# Fitting a minibinder to a bacterial antitoxin

How do you grip a surface where greasy side chains and charged ones sit right next to each other? Covering a leucine is generally favorable, but covering the glutamate beside it strips away water and demands a polar partner in return. That is the problem posed by our target, a bacterial antitoxin, or possibly one domain of it. The site is two helical stretches joined by a short loop, the first rich in acidic residues and the second in basic ones.

Here is the target sequence: MELNIRPSADLRNKYNEISKQCRETREAVIITVNGRGDTAVLGLQDYKQMKAELELLRTLAEAEDDVKSGRVGSMQESLDRLRESLVNRKNENV

And here is the starting minibinder, 89 residues long: MSREELRQLIKEGIELAIAEIALYAPPSDPHLQSLKKAYEEEKETESLEELLKVFLKAIYVFVHKGVPKPMFKQIAQLYVNMRIAAANQ

Folding the sequences together gives this model.
Amino acid sequence: MELNIRPSADLRNKYNEISKQCRETREAVIITVNGRGDTAVLGLQDYKQMKAELELLRTLAEAEDDVKSGRVGSMQESLDRLRESLVNRKNENV
Amino acid sequence: MSREELRQLIKEGIELAIAEIALYAPPSDPHLQSLKKAYEEEKETESLEELLKVFLKAIYVFVHKGVPKPMFKQIAQLYVNMRIAAANQ
């Protein structure tokens, strides 16, 4: 059984092992200080993915409320606005 | 609206999202290329569910590429509206 808990000295002395463990398990490694969890170490790509998924979920929840409360226009109006915005951005870049 | 009309609106939404992402990412960006490939594979499908999966992938790429928050929210609202409409088919 592989432990996801390591003493803080391991972060200094065994960084390459911790980094490899994060990538291979796709789970955080908990760093303890005086036997208590203090810090979590996570692979950079897993951290980025977690943040992107949270942002997506939060925005979708807000969008769900907006749509159900009628704070949006029709689908066609939304597509027209996106198309118009895209044309304006292209003109600014030319 | 008819099922075919909704299918065409979803496809247009995906195409607009791809075009918008291309303003913030180089043509070689692997997330953008993966999205384009997913759309090419599904653009002729009759399945609204499969097209909506591609749309969600586009929104995920939006988050990764740092598209401005107001634009991201507009596209998320559109996606939700389309999912609700598809569920009523």
């Amino acid at each position: 059984m592989e432990l996801n808990i390591r003493p803080s000295a391991d972060l200094r002395n065994k960084y390459n092992e911790i980094s490899k463990q994060c990538r291979e398990t796709r789970e955080a490694v908990i760093i303890t200080v005086n036997g208590r969890g203090d810090t979590a170490v996570l692979g950079l790509q897993d951290y980025k993915q977690m943040k992107a998924e949270l942002e997506l979920l939060r925005t979708l929840a807000e969008a769900e409320d907006d749509v159900k409360s009628g704070r949006v226009g029709s689908m066609q109006e939304s597509l027209d606005r996106l198309r118009e915005s895209l044309v304006n951005r292209k003109n600014e870049n030319v | 609206m008819s099922r075919e009309e909704l299918r065409q609106l979803i496809k247009e939404g995906i195409e607009l999202a791809i075009a918008e992402i291309a303003l913030y990412a180089p043509p070689s960006d692997p997330h953008l290329q993966s999205l384009k490939k997913a759309y090419e594979e599904e653009k002729e499908t009759e399945s609204l569910e499969e097209l909506l999966k591609v749309f969600l992938k586009a929104i995920y790429v939006f988050v990764h590429k740092g598209v401005p928050k107001p634009m991201f929210k507009q596209i998320a609202q559109l996606y939700v509206n389309m999912r609700i409409a598809a569920a009523n088919q």

Every structure and every change in binding here is computed, with nothing measured at the bench.

The binder's helix 1 lies along the target's second stretch, from Met75 to Arg89. Helix 3 meets the first stretch around target Leu56, and helix 4 touches both. A script chooses the mutations, and we compare each variant with the best design so far, which I'll call the incumbent.

## The face around target Leu79 and Leu82

We begin with binder Leu78 to Phe. This helix 4 leucine rests against target Met75, Ser78 and Leu79. The status of the mutation: predicted affinity diminished versus the starting design, so the leucine stays. The variant yields no reliable bound structure, leaving us no new contacts to inspect. Perhaps a rigid ring fits poorly where a branched chain sits.

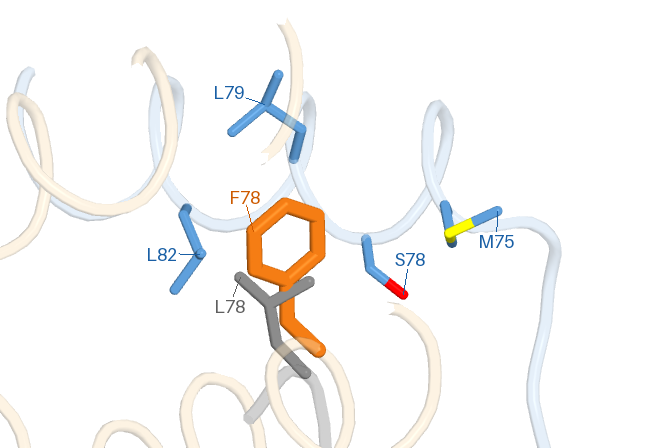
Binder Leu78 to Phe beside target Met75, Ser78, Leu79 and Leu82, with the old side chain gray, the new one orange and target residues blue. Throughout, dashed lines are the polar contacts of just the one model drawn; the discussion ignores those that don't recur across predictions.

One turn away, take binder Ile75 to Tyr. The isoleucine touches target Leu82. If this mutation is engineered into the binder, the target is predicted to find it a far tighter partner, and the variant becomes the incumbent. The tyrosine meets the same leucine. Elsewhere, binder Lys69 and Lys73 reach target Thr59, and binder Met71 reaches target Arg89, while binder Tyr24 loses its hydrogen bond to that arginine and binder Leu78 leaves target Ser78. The broad ring may cover the target leucine better and settle helix 4 slightly differently.

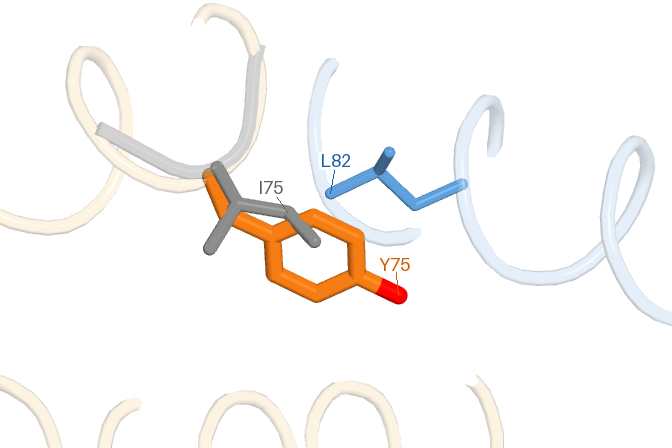
Binder Ile75 to Tyr beside target Leu82.

Now binder Glu12 to Tyr, on helix 1. The glutamate lies against target Leu79 and forms a salt bridge with target Arg83. This appears inconsequential for predicted binding, and we keep the glutamate. Tyrosine holds the leucine contact but gives up the bridge, while binder Ala19 and Leu23 pick up target Leu86 and Lys90, respectively. The bridge may be worth little, or the gains may offset it.

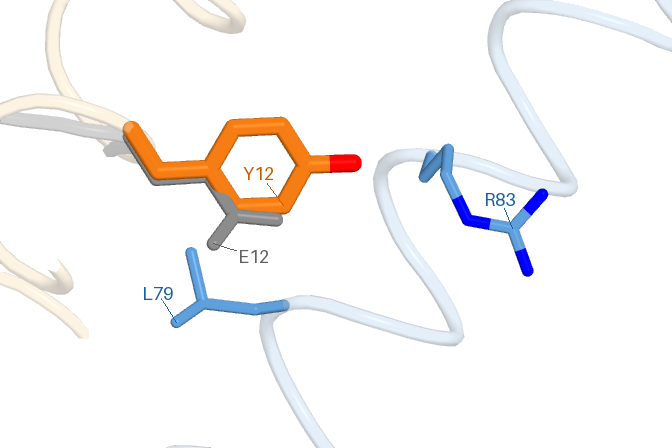
Binder Glu12 to Tyr near target Leu79 and Arg83.

## The acidic stretch and the interface margins

Consider a pair, binder Val63 to Lys and Gln77 to Arg. The valine, on helix 3, sits against target Ala52 and Glu55. The glutamine, on helix 4, touches target Ala63 and Val72 and hydrogen bonds to Asp66. Their status: computed affinity diminished versus the incumbent, so neither is kept. Yet both form salt bridges, the lysine with target Glu55 and the arginine with Asp66. Meanwhile, position 77 loses target Val72, binder Ile59 loses target Leu56, and binder Lys69 and Lys73 leave target Thr59. The charge pairs may not repay that lost packing, though we cannot divide the blame here.

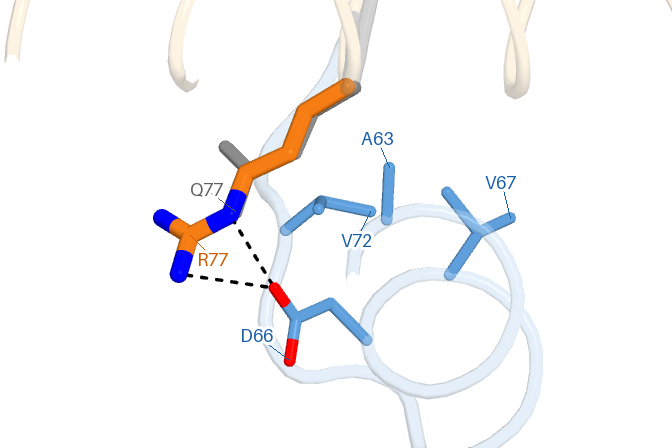
Binder Gln77 to Arg among target Ala63, Asp66, Val67 and Val72.

At the binder's amino terminus we have Met1 to Val, replacing a loop residue that leans on target Met75. With this built in, the target is expected to find an unchanged partner, and the incumbent stands. The shorter valine only grazes the target methionine, suggesting that this terminal contact contributes little.

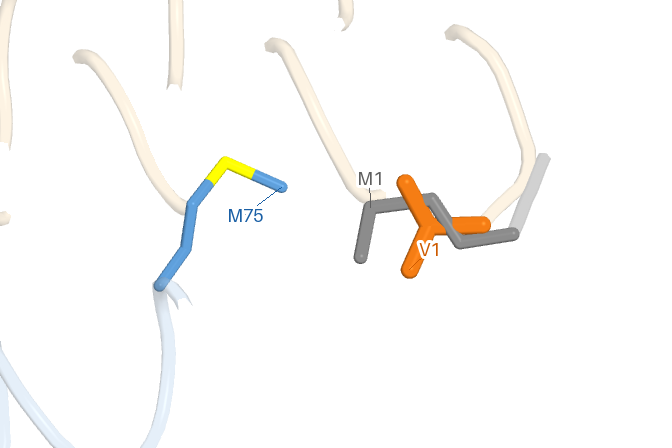
Binder Met1 to Val next to target Met75.

What about binder Met71 to Arg? This helix 4 methionine lies along target Arg89. The mutation appears to make no real difference to modelled binding and is set aside. The new arginine hydrogen bonds to target Ser85 and still touches Arg89, bringing two positive charges together. Bond and repulsion may roughly cancel.

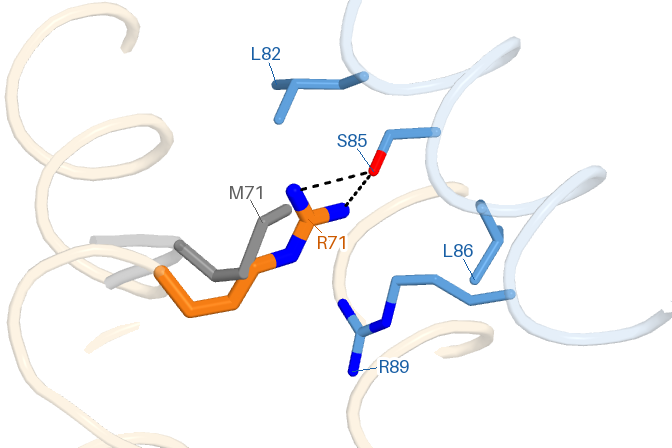
Binder Met71 to Arg with target Leu82, Ser85, Leu86 and Arg89.

## Around the target's connecting loop

Next come binder Ile59 to Leu and Asn81 to Met. The isoleucine, on helix 3, contacts target Leu56. The asparagine, on helix 4, touches target Val67 and Met75 and hydrogen bonds to the backbone of Gly73. The status of this pair: predicted affinity improved over the incumbent, and both carry forward. Binder Leu59 keeps the same partner. Met81 trades the hydrogen bond for contact with target Val72, retaining Val67 and Met75, although binder Met1 and Ala85 drift from that target methionine. A flexible, nonpolar chain plausibly suits this greasy corner, but the credit belongs to the pair.

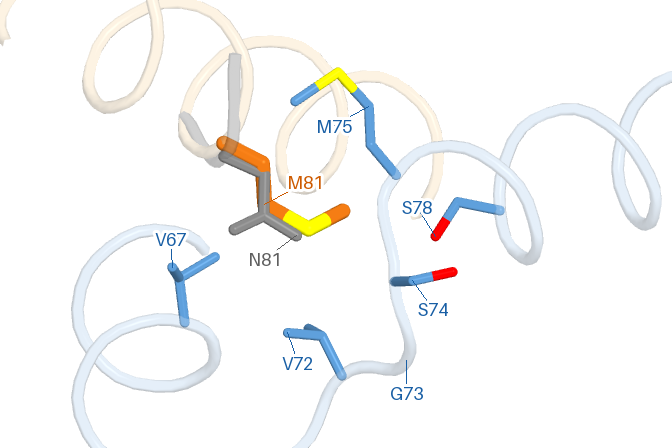
Binder Asn81 to Met among target Val67, Val72, Gly73 and Met75.

Nearby is binder Leu9 to Lys, where the helix 1 leucine covers target Met75 and Leu79. Engineer this in, and the target is predicted to find much the same partner, so leucine remains. The lysine keeps both contacts and adds a hydrogen bond to target Gln76. Its hydrocarbon stem probably stands in for leucine while its charged tip finds polar company.

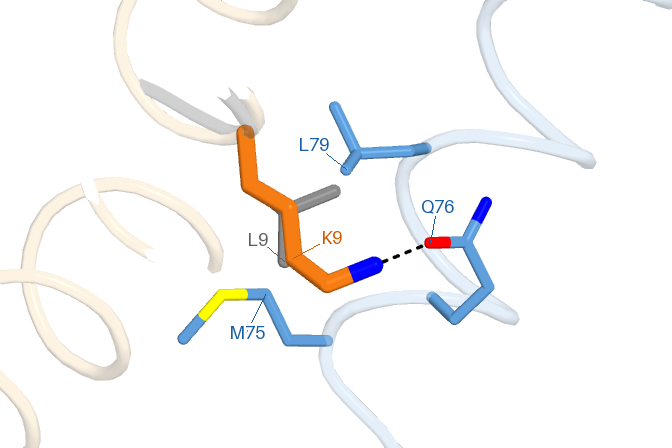
Binder Leu9 to Lys beside target Met75, Gln76 and Leu79.

Binder Gln77 to Arg now comes alone, again replacing a glutamine that touches target Ala63 and Val72 and hydrogen bonds to Asp66. It appears neutral for computed binding and is not adopted. The arginine keeps both nonpolar contacts and makes a salt bridge with the aspartate, apparently worth no more than the hydrogen bond. That points toward binder Val63 to Lys as the trouble in the earlier pair, although the incumbent has changed since then.

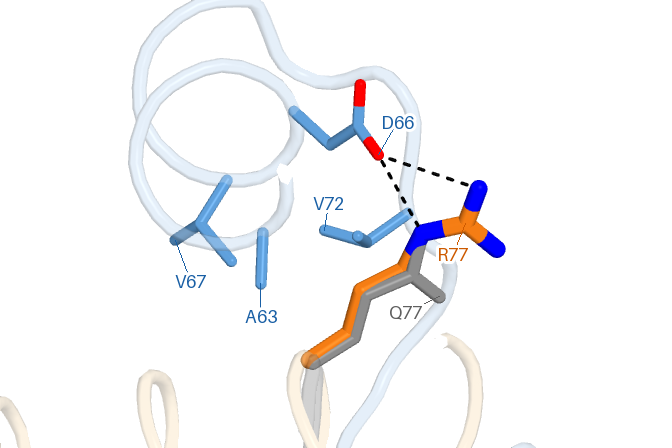
Binder Gln77 to Arg with target Ala63, Asp66, Val67 and Val72.

## The surfaces by target Thr59 and Arg89

Here are binder Tyr24 to Glu and Phe72 to His. The helix 1 tyrosine just brushes target Arg89, and the helix 4 phenylalanine rests on target Leu56 and Thr59. Their status: predicted affinity retained, with no change of incumbent. The glutamate finds no lasting partner, the histidine hardly reaches the threonine, and binder Lys69 loses its bridge to target Glu55. Binder Met1 and Ala85 do return to target Met75, but the contacts don't really explain this tolerance.

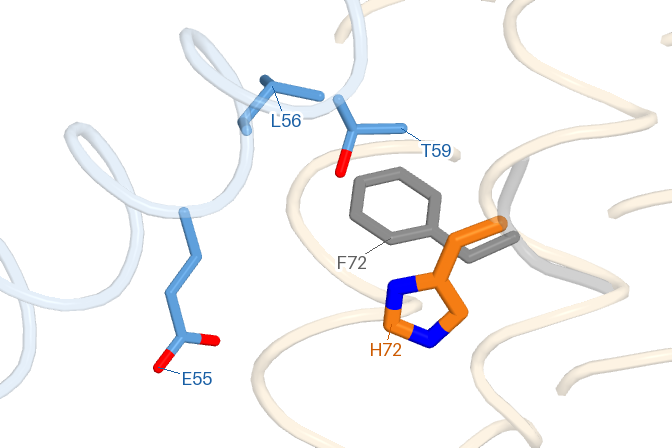
Binder Phe72 to His near target Glu55, Leu56 and Thr59.

Take binder Ala76 to His with Met81 to Tyr, both on helix 4. The alanine sits only just within reach of target Thr59, Leu60 and Ala63, and the methionine nestles among target Val67, Val72 and Met75. If both go in, the target is expected to find a far looser partner, so we keep neither. No dependable bound arrangement emerges. Either ring could crowd the interface, and this variant cannot tell us which.

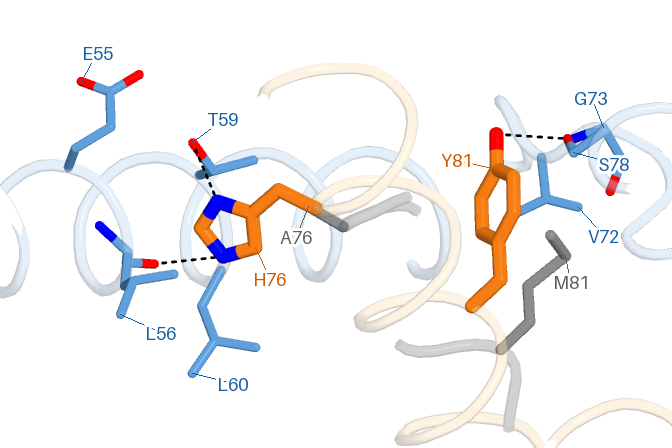
Binder Met81 to Tyr and Ala76 to His, with target residues including Thr59, Leu60, Val72 and Gly73.

Now binder Val63 to Tyr with Ala76 to Arg. The valine contacts target Ala52, Glu55 and Leu56, and the alanine again skims target Thr59, Leu60 and Ala63. The combination appears strongly detrimental to predicted binding and is dropped. The arginine presses against the alanine's neighbors and hydrogen bonds to the threonine. However, the tyrosine misses target Leu56, and binder Lys69 loses target Thr59 along with its salt bridges to Glu55 and Glu62. The added bulk may be displacing useful interactions.

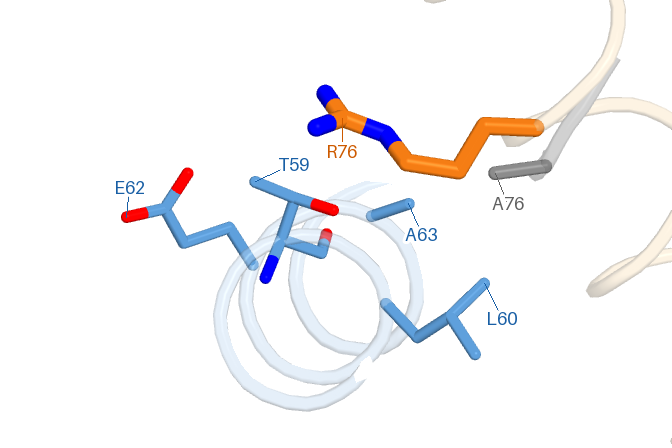
Binder Ala76 to Arg against target Thr59, Leu60, Glu62 and Ala63.

Back on helix 1, binder Tyr24 to Met replaces the ring that skirts target Arg89. Its status: modelled affinity retained, and tyrosine stays. Like the glutamate before it, methionine makes no persistent target contact, so this position probably matters little.

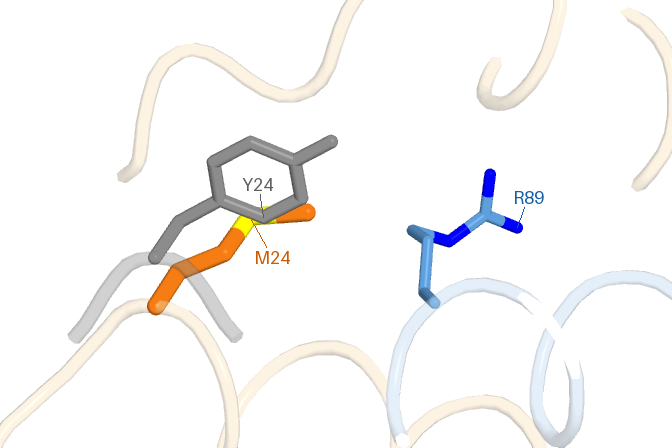
Binder Tyr24 to Met near target Arg89.

Then we have binder Ala76 to Leu with Leu78 to Ile. The alanine lightly touches target Thr59, Leu60 and Ala63, while the original leucine lies on target Met75 and Leu79. Given these mutations, the target is predicted to find a looser partner, and the incumbent holds. Binder Leu76 meets target Thr59 and Leu60. Binder Ile78 keeps target Leu79 but exchanges Met75 for Ser78 and Leu82. Both mutations are nonpolar, which suggests a problem of size or shape at one or both positions.

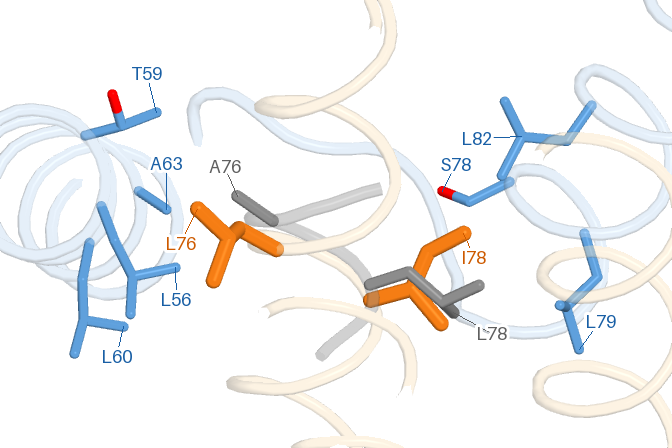
Binder Leu78 to Ile and Ala76 to Leu, with target residues including Thr59, Leu60, Ser78, Leu79 and Leu82.

Binder Ala76 to Glu changes that alanine alone, with its glancing approach to target Thr59, Leu60 and Ala63. It appears detrimental to computed binding, so alanine remains. The glutamate hydrogen bonds to target Thr59 and touches Leu60. But binder Val63 loses target Leu56, and binder Lys69 leaves target Glu55 and Thr59, ending up near the like charge of target Arg58. Every variant that enlarges position 76 fares worse, whatever the charge, so I infer that space is limited, though only this one isolates the position.

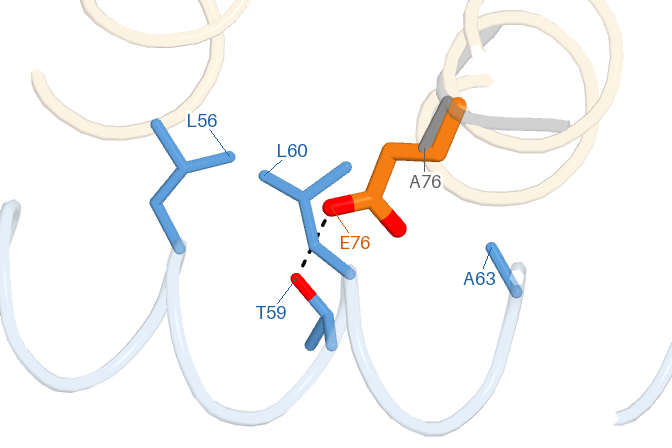
Binder Ala76 to Glu beside target Leu56, Thr59, Leu60 and Ala63.

## The flanks held by binder helices 1 and 3

Consider binder Leu16 to Val with Leu59 to Gly. The first leucine, on helix 1, touches target Arg83, and the second, on helix 3, touches target Leu56. Their status: predicted affinity retained, with neither carried forward. The valine contacts target Leu79 and Leu82 as well as Arg83, while the glycine scarcely reaches Leu56. One may compensate for the other, or the side chain at binder position 59 may simply contribute little.

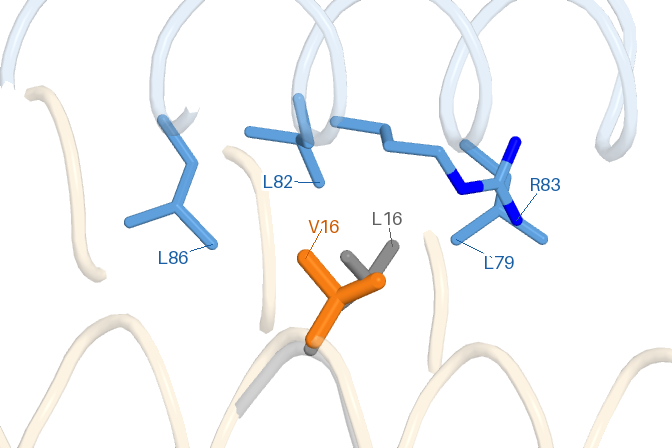
Binder Leu16 to Val among target Leu79, Leu82, Arg83 and Leu86.

On helix 3, binder Tyr60 to Leu replaces a ring lying against target Glu53 and Leu56. If we engineer this in, the target is expected to find a tighter partner, and we have a new incumbent. The leucine keeps both contacts and adds target Ala52, while binder His64 now touches and hydrogen bonds to target Gln49. The smaller side chain may let this part of the helix sit more snugly.

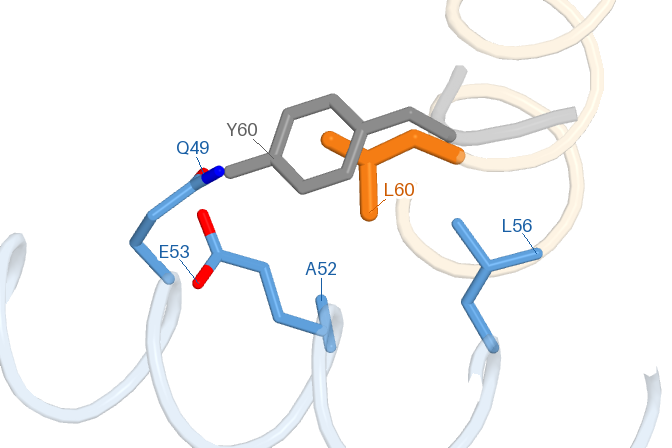
Binder Tyr60 to Leu with target Gln49, Ala52, Glu53 and Leu56.

On this background, binder Leu9 to Lys comes up again, with the leucine still against target Met75 and Leu79. It appears inconsequential for predicted binding and is not kept. As before, lysine preserves both contacts and hydrogen bonds to target Gln76, supporting the idea that its stem can do the leucine's job.

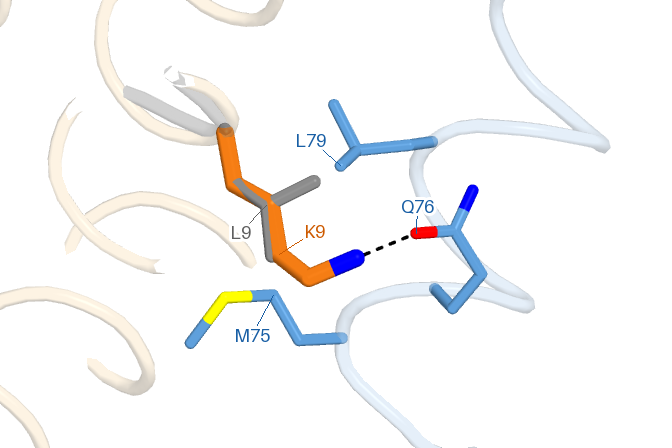
Binder Leu9 to Lys near target Met75, Gln76 and Leu79.

## The whole interface

The best design overall carries Ile59 to Leu, Tyr60 to Leu, Ile75 to Tyr and Asn81 to Met. It is predicted to bind far better than the start, and its interface is modelled with confidence.

Here is its sequence: MSREELRQLIKEGIELAIAEIALYAPPSDPHLQSLKKAYEEEKETESLEELLKVFLKALLVFVHKGVPKPMFKQYAQLYVMMRIAAANQ

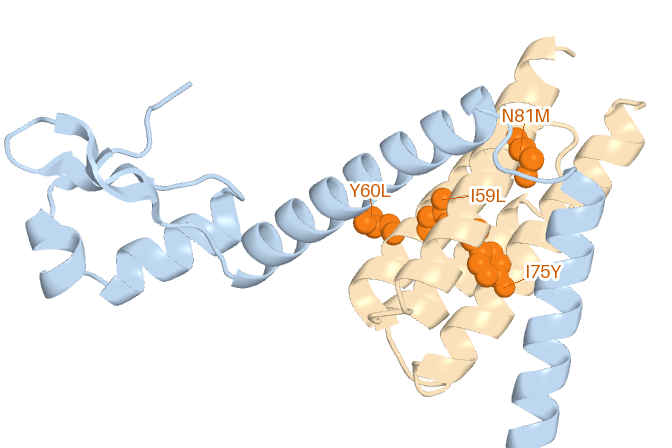
The whole final complex, with the target pale blue, the binder pale orange and side chains that differ from the start as orange spheres.

So what does this target want? The predictions favor well-fitted, largely nonpolar contact centered on the binder's helix 4. The clearest preferences are tyrosine at binder position 75, against target Leu82, and leucine at binder position 60 on helix 3, against target Ala52, Glu53 and Leu56. Binder Met81, by the target's loop, is favored together with Leu59. Binder position 78 does best as leucine, and position 63 as a compact valine, though the latter is changed only in pairs.

Around that core, the favored design has binder Lys69 and Lys73 facing the target's acidic stretch, and a polar partner for target Asp66 at binder position 77. Binder positions 1, 9, 12, 24 and 71 tolerate the alternatives tried.

The predictions argue against a phenylalanine at binder position 78 and against enlarging binder Ala76. They also give little reason to chase extra salt bridges or hydrogen bonds for their own sake, especially when the price is packing that the binder already has.